The starting design was a 69-residue minibinder that lay with its second and third helices against fatty acid-binding protein homolog 5 from Caenorhabditis elegans. All structures and binding changes here were computed, and none was observed experimentally.

Target sequence: MSAEQFVGRWKLVESENFEDYLKEVGVGLLLRKAACAAKPTLEIKVNGNKWHVNQLSTFKNTTLEFTLGVEFDETTPDGRQFKSTITIEDGKVVHVQKRIKDSDHDSVITRWFEGEKLITTLQSGSVISRRAYIRE

Starting design: SLERRRTVAEARRLLRRAQRMRAATGNQEDKRQLKIMITMFRGLLANGDVKELKFLSRIAKEFLRFIAQ

Predicted complex (target, then binder):
């Protein structure tokens, strides 16, 4: 599996247990409802080990820019801050979010393909959400 | 446009409801969430498009219904 497989625009079509994941990581009720109602598009661009991942939605657009294996500072749309590293492991893109504040929660986001679907899982503690995207 | 005027009117009604609920509630987390909602409506009413206002209005109705009796 090559990184080029991820390149393009991806529309959310399935989401399971996402509100419980957001609650586990400390997102407040209003923003949980907004996030669960959103139908984001992921736009992924890859140049060697450098990635741009844009999340495009009606309310809020965000951008991650990173180099595989290089730790970077990440702030989530709801304001949580992480030291994050993204690698490719066993055919999957693994995004590790290490909390900065002790009151925040570590999280791991994993992306891979099942057929034409880009599968994403989000996990914090024992809470796991599964989301699926299709190419636009 | 008529659609825009209707959307703005609904957003203003929801903003006023959020303000009243914030003033009335003793729940500190609800106060915090209602303050976020009020700030978002004020921003979108000043500079937002119809699509953004409709999205926020939908979410606000769900939220306000949830925290009300």
């Amino acid at each position: 599996m090559s990184a080029e497989q991820f390149v393009g625009r991806w529309k959310l079509v399935e989401s399971e247990n996402f509100e419980d994941y957001l609650k586990e990581v400390g997102v407040g009720l209003l923003l949980r409802k907004a996030a669960c109602a959103a139908k984001p598009t992921l736009e992924i661009k890859v140049n060697g080990n450098k990635w741009h991942v844009n999340q495009l939605s009606t309310f809020k657009n965000t951008t991650l820019e990173f180099t595989l294996g290089v730790e970077f500072d990440e702030t989530t749309p709801d304001g949580r801050q992480f030291k994050s590293t993204i690698t490719i492991e066993d055919g999957k893109v693994v995004h590790v979010q290490k909390r900065i504040k002790d009151s925040d929660h570590d999280s791991v986001i994993t992306r891979w393909f099942e057929g034409e679907k880009l599968i994403t899982t989000l996990q914090s503690g024992s809470v796991i959400s599964r989301r699926a995207y299709i190419r636009e | 446009s008529l659609e825009r005027r209707r959307t703005v009117a609904e957003a203003r009604r929801l903003l006023r409801r959020a303000q009243r609920m914030r003033a009335a509630t003793g729940n500190q987390e609800d106060k915090r969430q209602l303050k976020i909602m009020i700030t978002m409506f004020r921003g979108l009413l000043a500079n937002g498009d119809v699509k953004e206002l409709k999205f926020l209005s939908r979410i606000a109705k769900e939220f306000l219904r949830f925290i009300a009796q």

On binder helix 2, Q33 rested against target G28 and hydrogen-bonded to the backbone of target L30. Binder I36 and M37 also met L30, while M40 reached target F59. On helix 3, F55 sat among target A34, A37, A38, T58 and F59, I59 lay against target K33 and A34, F63 covered target L29 and L30, and F66 touched L29.

Each step edited the incumbent, meaning the best binder design up to that point.

## Step 1: position 59

With I to V at position 59, the binder was predicted to engage the target far more strongly than the starting design did. Valine kept the contacts with target K33 and A34, and binder E62 now met K33 too. Being one carbon smaller, valine may have let the helices settle together more comfortably. This variant became the incumbent.

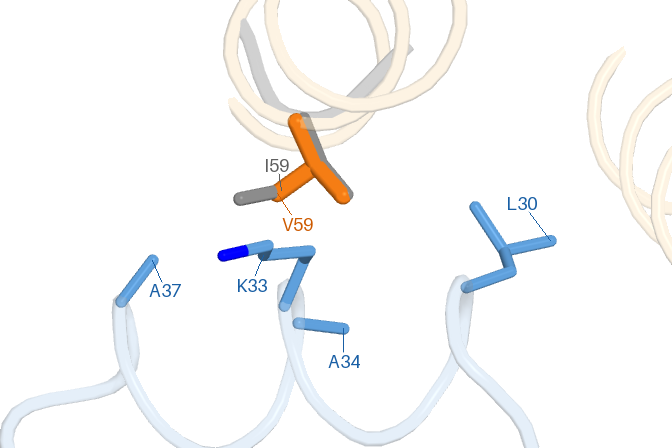
I to V at position 59 (old side chain gray, new one orange), with target L30, K33, A34 and A37 in blue. In every panel, a dashed line is a polar contact in that particular model; the text counts only contacts that most of the models share.

## Step 2: position 66

F to Y at position 66 weakened predicted binding. In the incumbent, the phenylalanine lay against target K33, whereas the tyrosine met target L29. Placing a more polar ring beside leucine may have been a poor trade in this pose. F66 stayed.

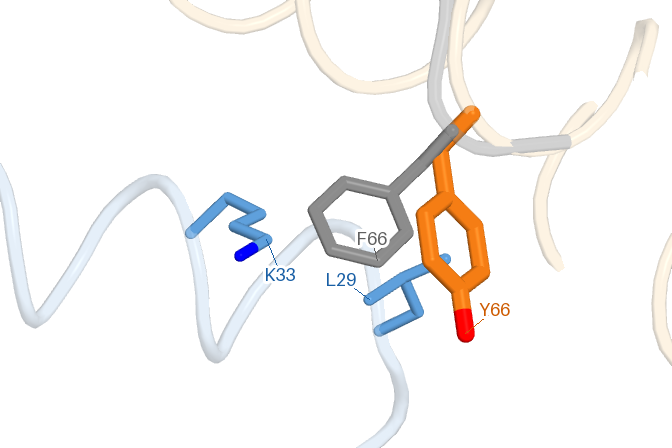
F to Y at position 66, with target L29 and K33.

## Step 3: position 52

For E to Q at position 52, the modelled interface bound better. Both side chains only grazed target T58, so the contacts did not explain the gain, though removing a negative charge near the interface may have helped. Q52 was carried forward alongside V59.

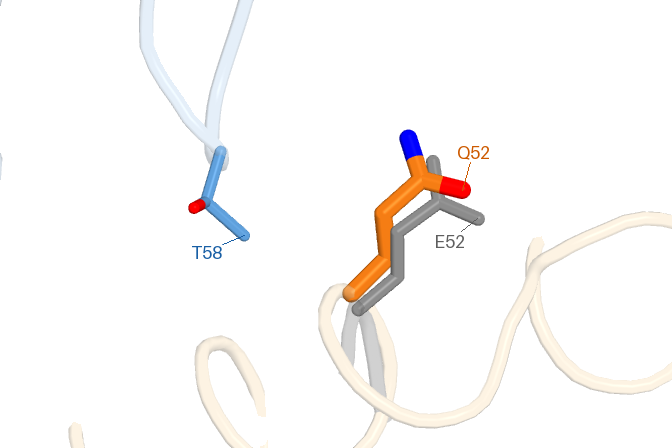
E to Q at position 52, beside target T58.

## Step 4: position 62

With E to D at position 62 included, the binder was expected to track the incumbent closely. Like glutamate, the shorter aspartate touched target K33 and formed a salt bridge with it, suggesting that the flexible lysine could accommodate either length. E62 was retained.

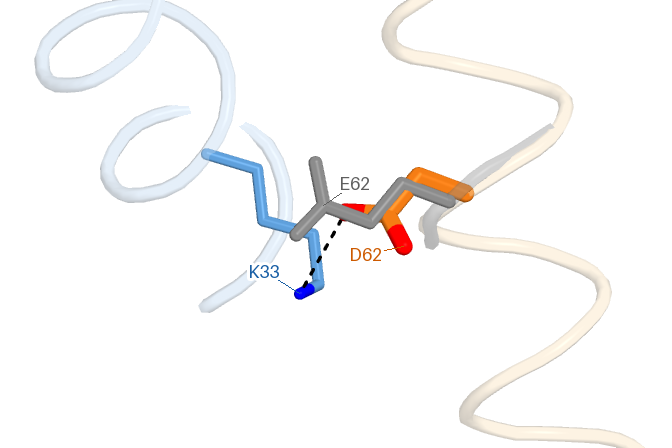
E to D at position 62, with target K33.

## Step 5: position 66

The variant with F to Y at position 66, now in a binder carrying Q52, engaged the target about as strongly as the incumbent in the prediction. This time both rings lay against target L29. The hydroxyl apparently offered no advantage in either background, and F66 remained.

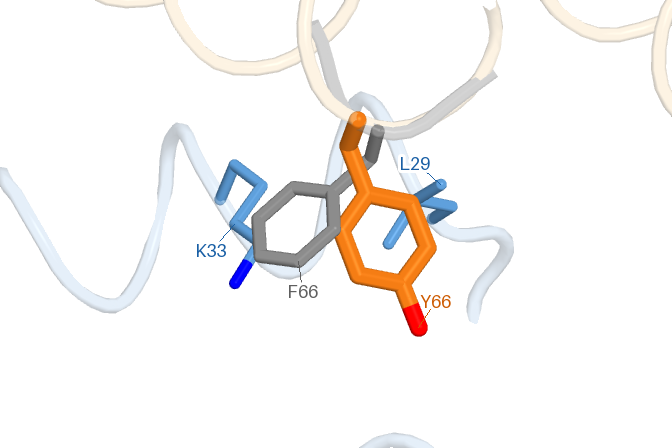
F to Y at position 66, near target L29 and K33.

## Step 6: position 33

Q to I at position 33 sharply weakened computed binding. Glutamine had touched target G28 and hydrogen-bonded to the backbone of target L30, while the isoleucine variant could not be placed reliably. An isoleucine side chain cannot make that bond, which plausibly cost the binder an anchor. Q33 stayed.

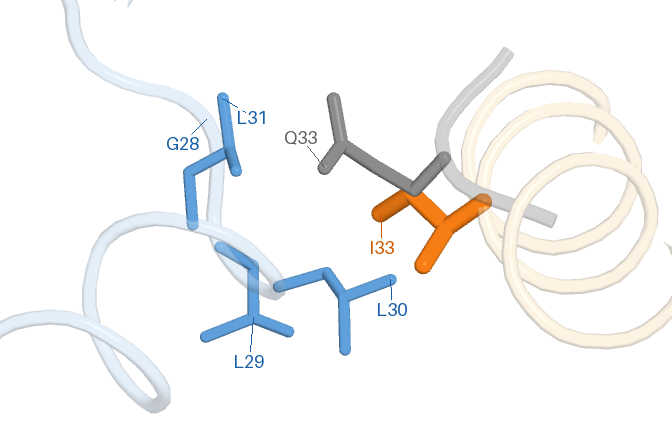
Q to I at position 33, with target G28, L29, L30 and L31.

## Step 7: position 63

For F to W at position 63, the interface was predicted to bind far worse. Tryptophan met target L29 and L30 just as phenylalanine had. Its larger ring found no new partner and may have crowded the leucines. The edit was dropped.

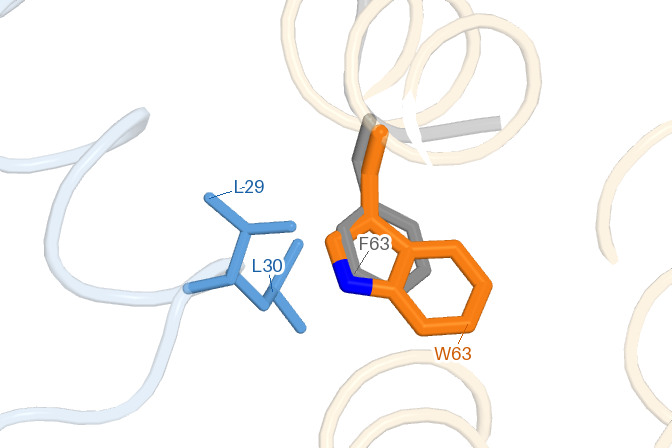
F to W at position 63, with target L29 and L30.

## Step 8: position 55

Carrying F to M at position 55, the binder was expected to underperform the incumbent. Phenylalanine had contacted target A34, A37, A38 and F59; methionine kept A37 and F59 and added T58, but lost A34 and A38. Elsewhere, binder I36 reached target L31, and binder Q52 hydrogen-bonded to the backbone of T58. Those additions apparently could not make up for losing a broad, rigid ring over the alanines, so F55 remained.

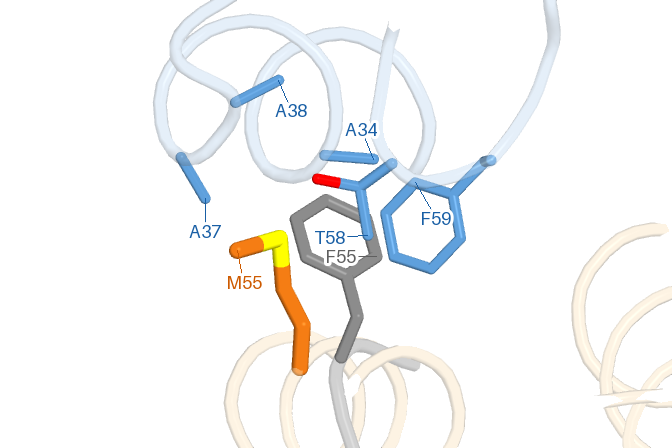
F to M at position 55, with target A34, A37, A38, T58 and F59.

## Step 9: position 37

With M to W at position 37, the modelled binder engaged the target far less strongly than the incumbent did. Tryptophan still touched target L30, but binder E62 lost both its contact and its salt bridge with target K33. Bulk on helix 2 may therefore have disturbed the seating of helix 3. M37 was kept.

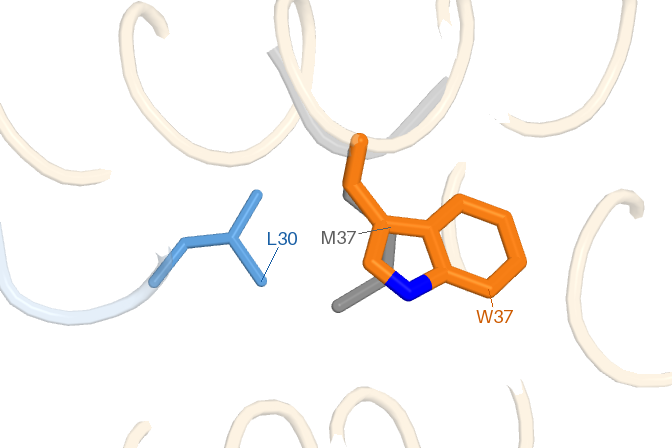
M to W at position 37, beside target L30.

## Step 10: position 63

F to I at position 63 reduced predicted binding. Isoleucine preserved the contacts with target L29 and L30 and added target K33, while binder Q33 gained L29 and binder M40 gained L30. These extra contacts left the decline unexplained, and the incumbent stood.

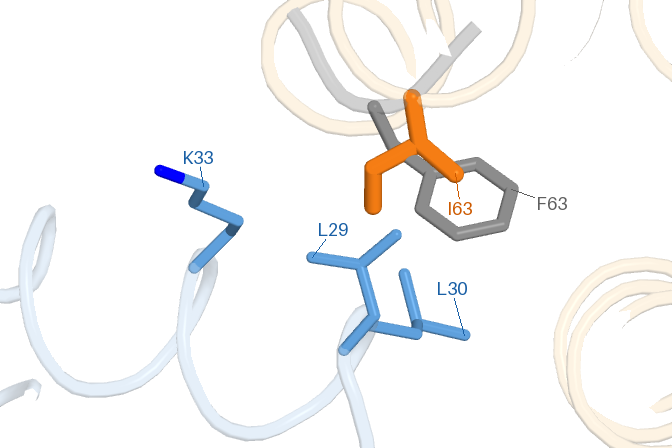
F to I at position 63, with target L29, L30 and K33.

## Step 11: position 40

For M to Y at position 40, the computed interface bound about the same. Methionine had met only target F59, whereas tyrosine also reached target L31 and K60, hydrogen-bonding to the lysine. Such a bond competes with water, which could explain the lack of net benefit. M40 stayed.

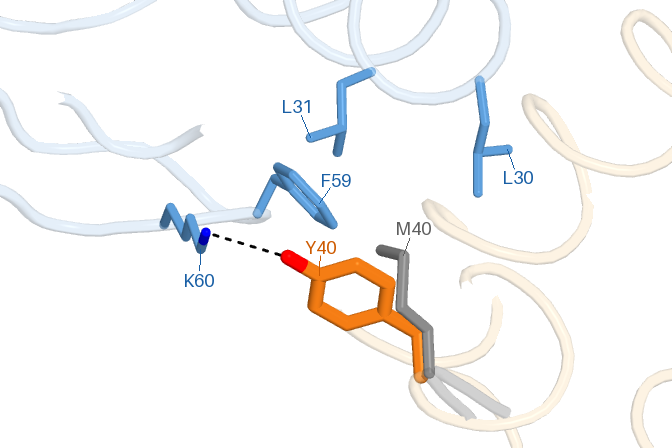
M to Y at position 40, with target L30, L31, F59 and K60.

## Step 12: position 59

With V to G at position 59, the binder was predicted to fall far short of the incumbent. Valine had nestled against target K33 and A34, but glycine merely brushed target L29 and K33. Binder Q33 also lost target G28 and its bond to the backbone of target L30, and binder I36 came away from L30. Glycine probably left a gap and loosened the helix, with effects across the interface. V59 was retained.

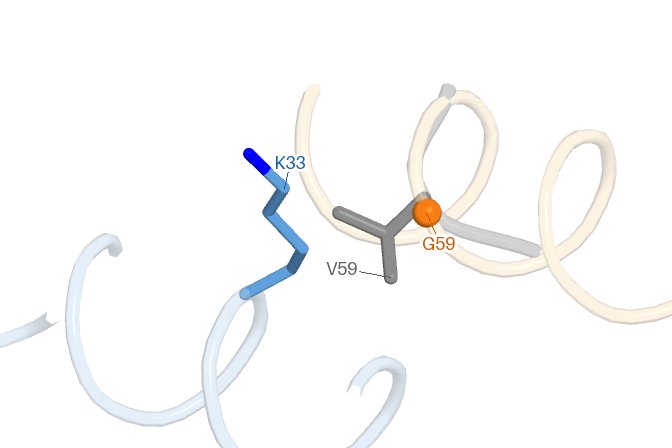
V to G at position 59, with target K33 and the old binder laid onto the new pose.

## Step 13: position 63

The variant with F to V at position 63 was predicted to engage the target more strongly than the incumbent did. Valine kept target L29 and L30 and added target K33. Binder Q33 and I67 gained contact with L29, and binder M40 with L30.

A compact side chain may have let its neighbours close in. However, isoleucine had made nearly the same contacts and fared worse than phenylalanine, so exact shape probably mattered as well as size. V63 joined Q52 and V59 in the incumbent.

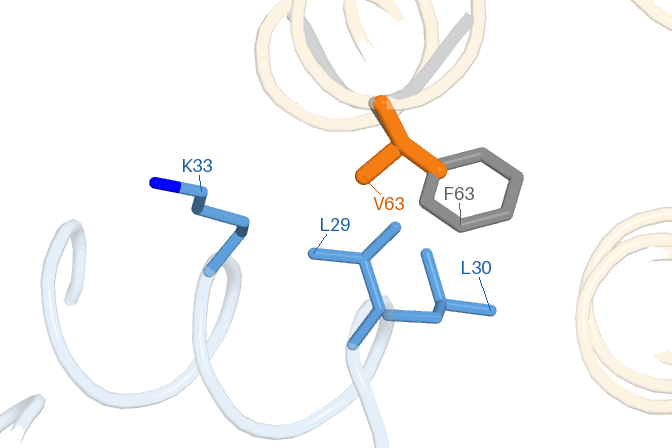
F to V at position 63, with target L29, L30 and K33.

## Step 14: position 33

Q to F at position 33 greatly weakened modelled binding. By now, glutamine lay against target G28 and L29 and hydrogen-bonded to the backbones of target L29 and L30. The phenylalanine variant had no dependable placement. As with isoleucine here, losing the amide was the likely cause, and Q33 remained.

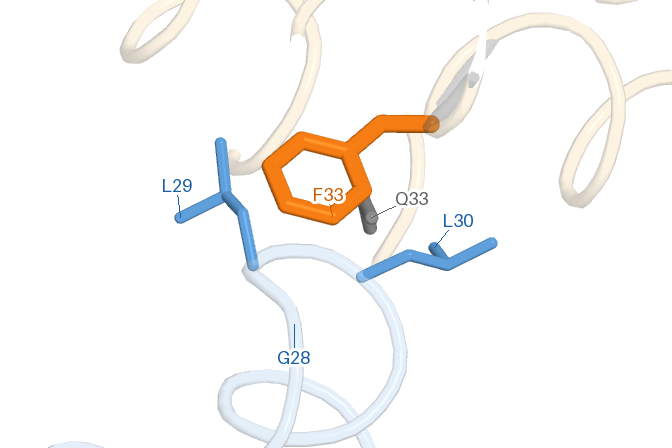
Q to F at position 33, with target G28, L29 and L30 and the variant laid onto the earlier design's pose.

## Step 15: position 55

For F to K at position 55, the interface was expected to bind far worse. The ring had covered target A34, A37, A38 and F59, while the lysine variant's position on the target was uncertain. Burying a charge against that nonpolar patch would probably have been costly. F55 stayed.

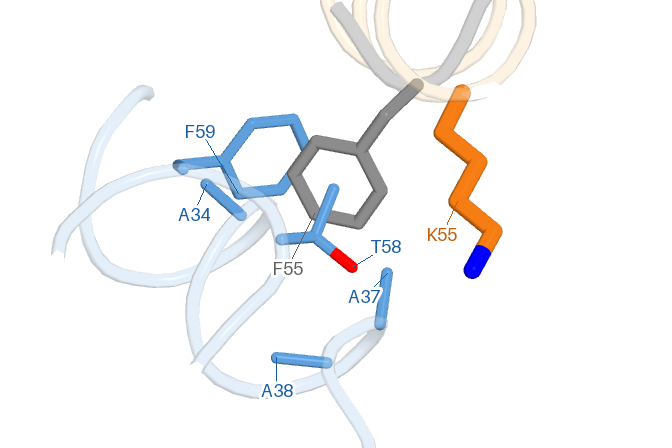
F to K at position 55, with target A34, A37, A38, T58 and F59.

## Step 16: position 37

With M to I at position 37 included, the binder trailed the incumbent in predicted binding. Either residue touched target L30, but with isoleucine, binder M40 lost L30 and binder I67 lost target L29. Together with the tryptophan result, this suggested that methionine's slim, flexible chain suited the space. M37 was kept.

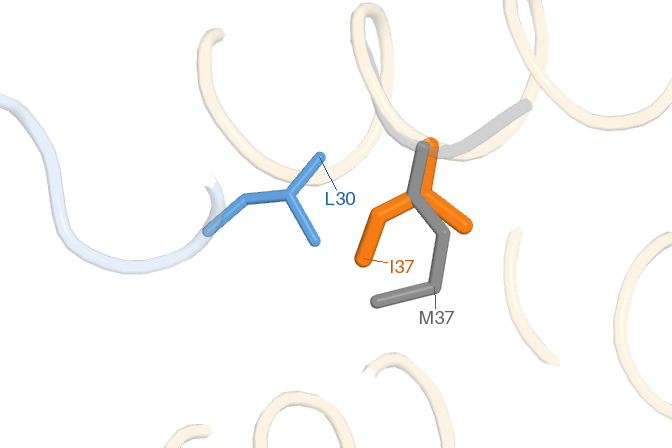
M to I at position 37, beside target L30.

## The best design

The variant from step 13 ranked highest, with predicted binding far better than the start's. It carried E to Q at position 52, I to V at position 59 and F to V at position 63.

Final design: SLERRRTVAEARRLLRRAQRMRAATGNQEDKRQLKIMITMFRGLLANGDVKQLKFLSRVAKEVLRFIAQ

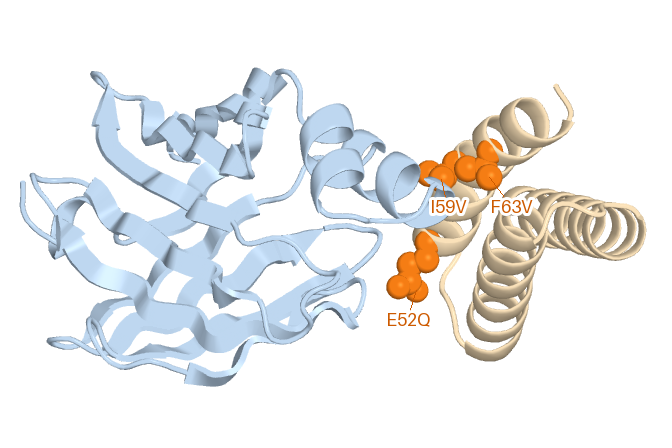
The whole final complex, with the target pale blue, the binder pale orange and side chains that differ from the start as orange spheres.

The predictions favored a close, mostly nonpolar fit over target L29, L30, K33, A34 and A37, extending to the target's loop residues G28, A38 and F59. On binder helix 3, that meant phenylalanine at 55 over the alanines, compact valines at 59 and 63, and neutral glutamine at 52. On helix 2, it meant glutamine at 33 for backbone hydrogen bonds and flexible methionine at 37. Binder I36, M40, F66 and I67 completed the nonpolar surface, with tyrosine tolerated at 40, and either acid at 62 paired with target K33.

The predictions argued against hydrophobic replacements at binder position 33, tryptophan or isoleucine at 37 and 63, lysine or methionine at 55, and glycine or isoleucine at 59. Side-chain shape appeared to matter more than simply touching additional target residues.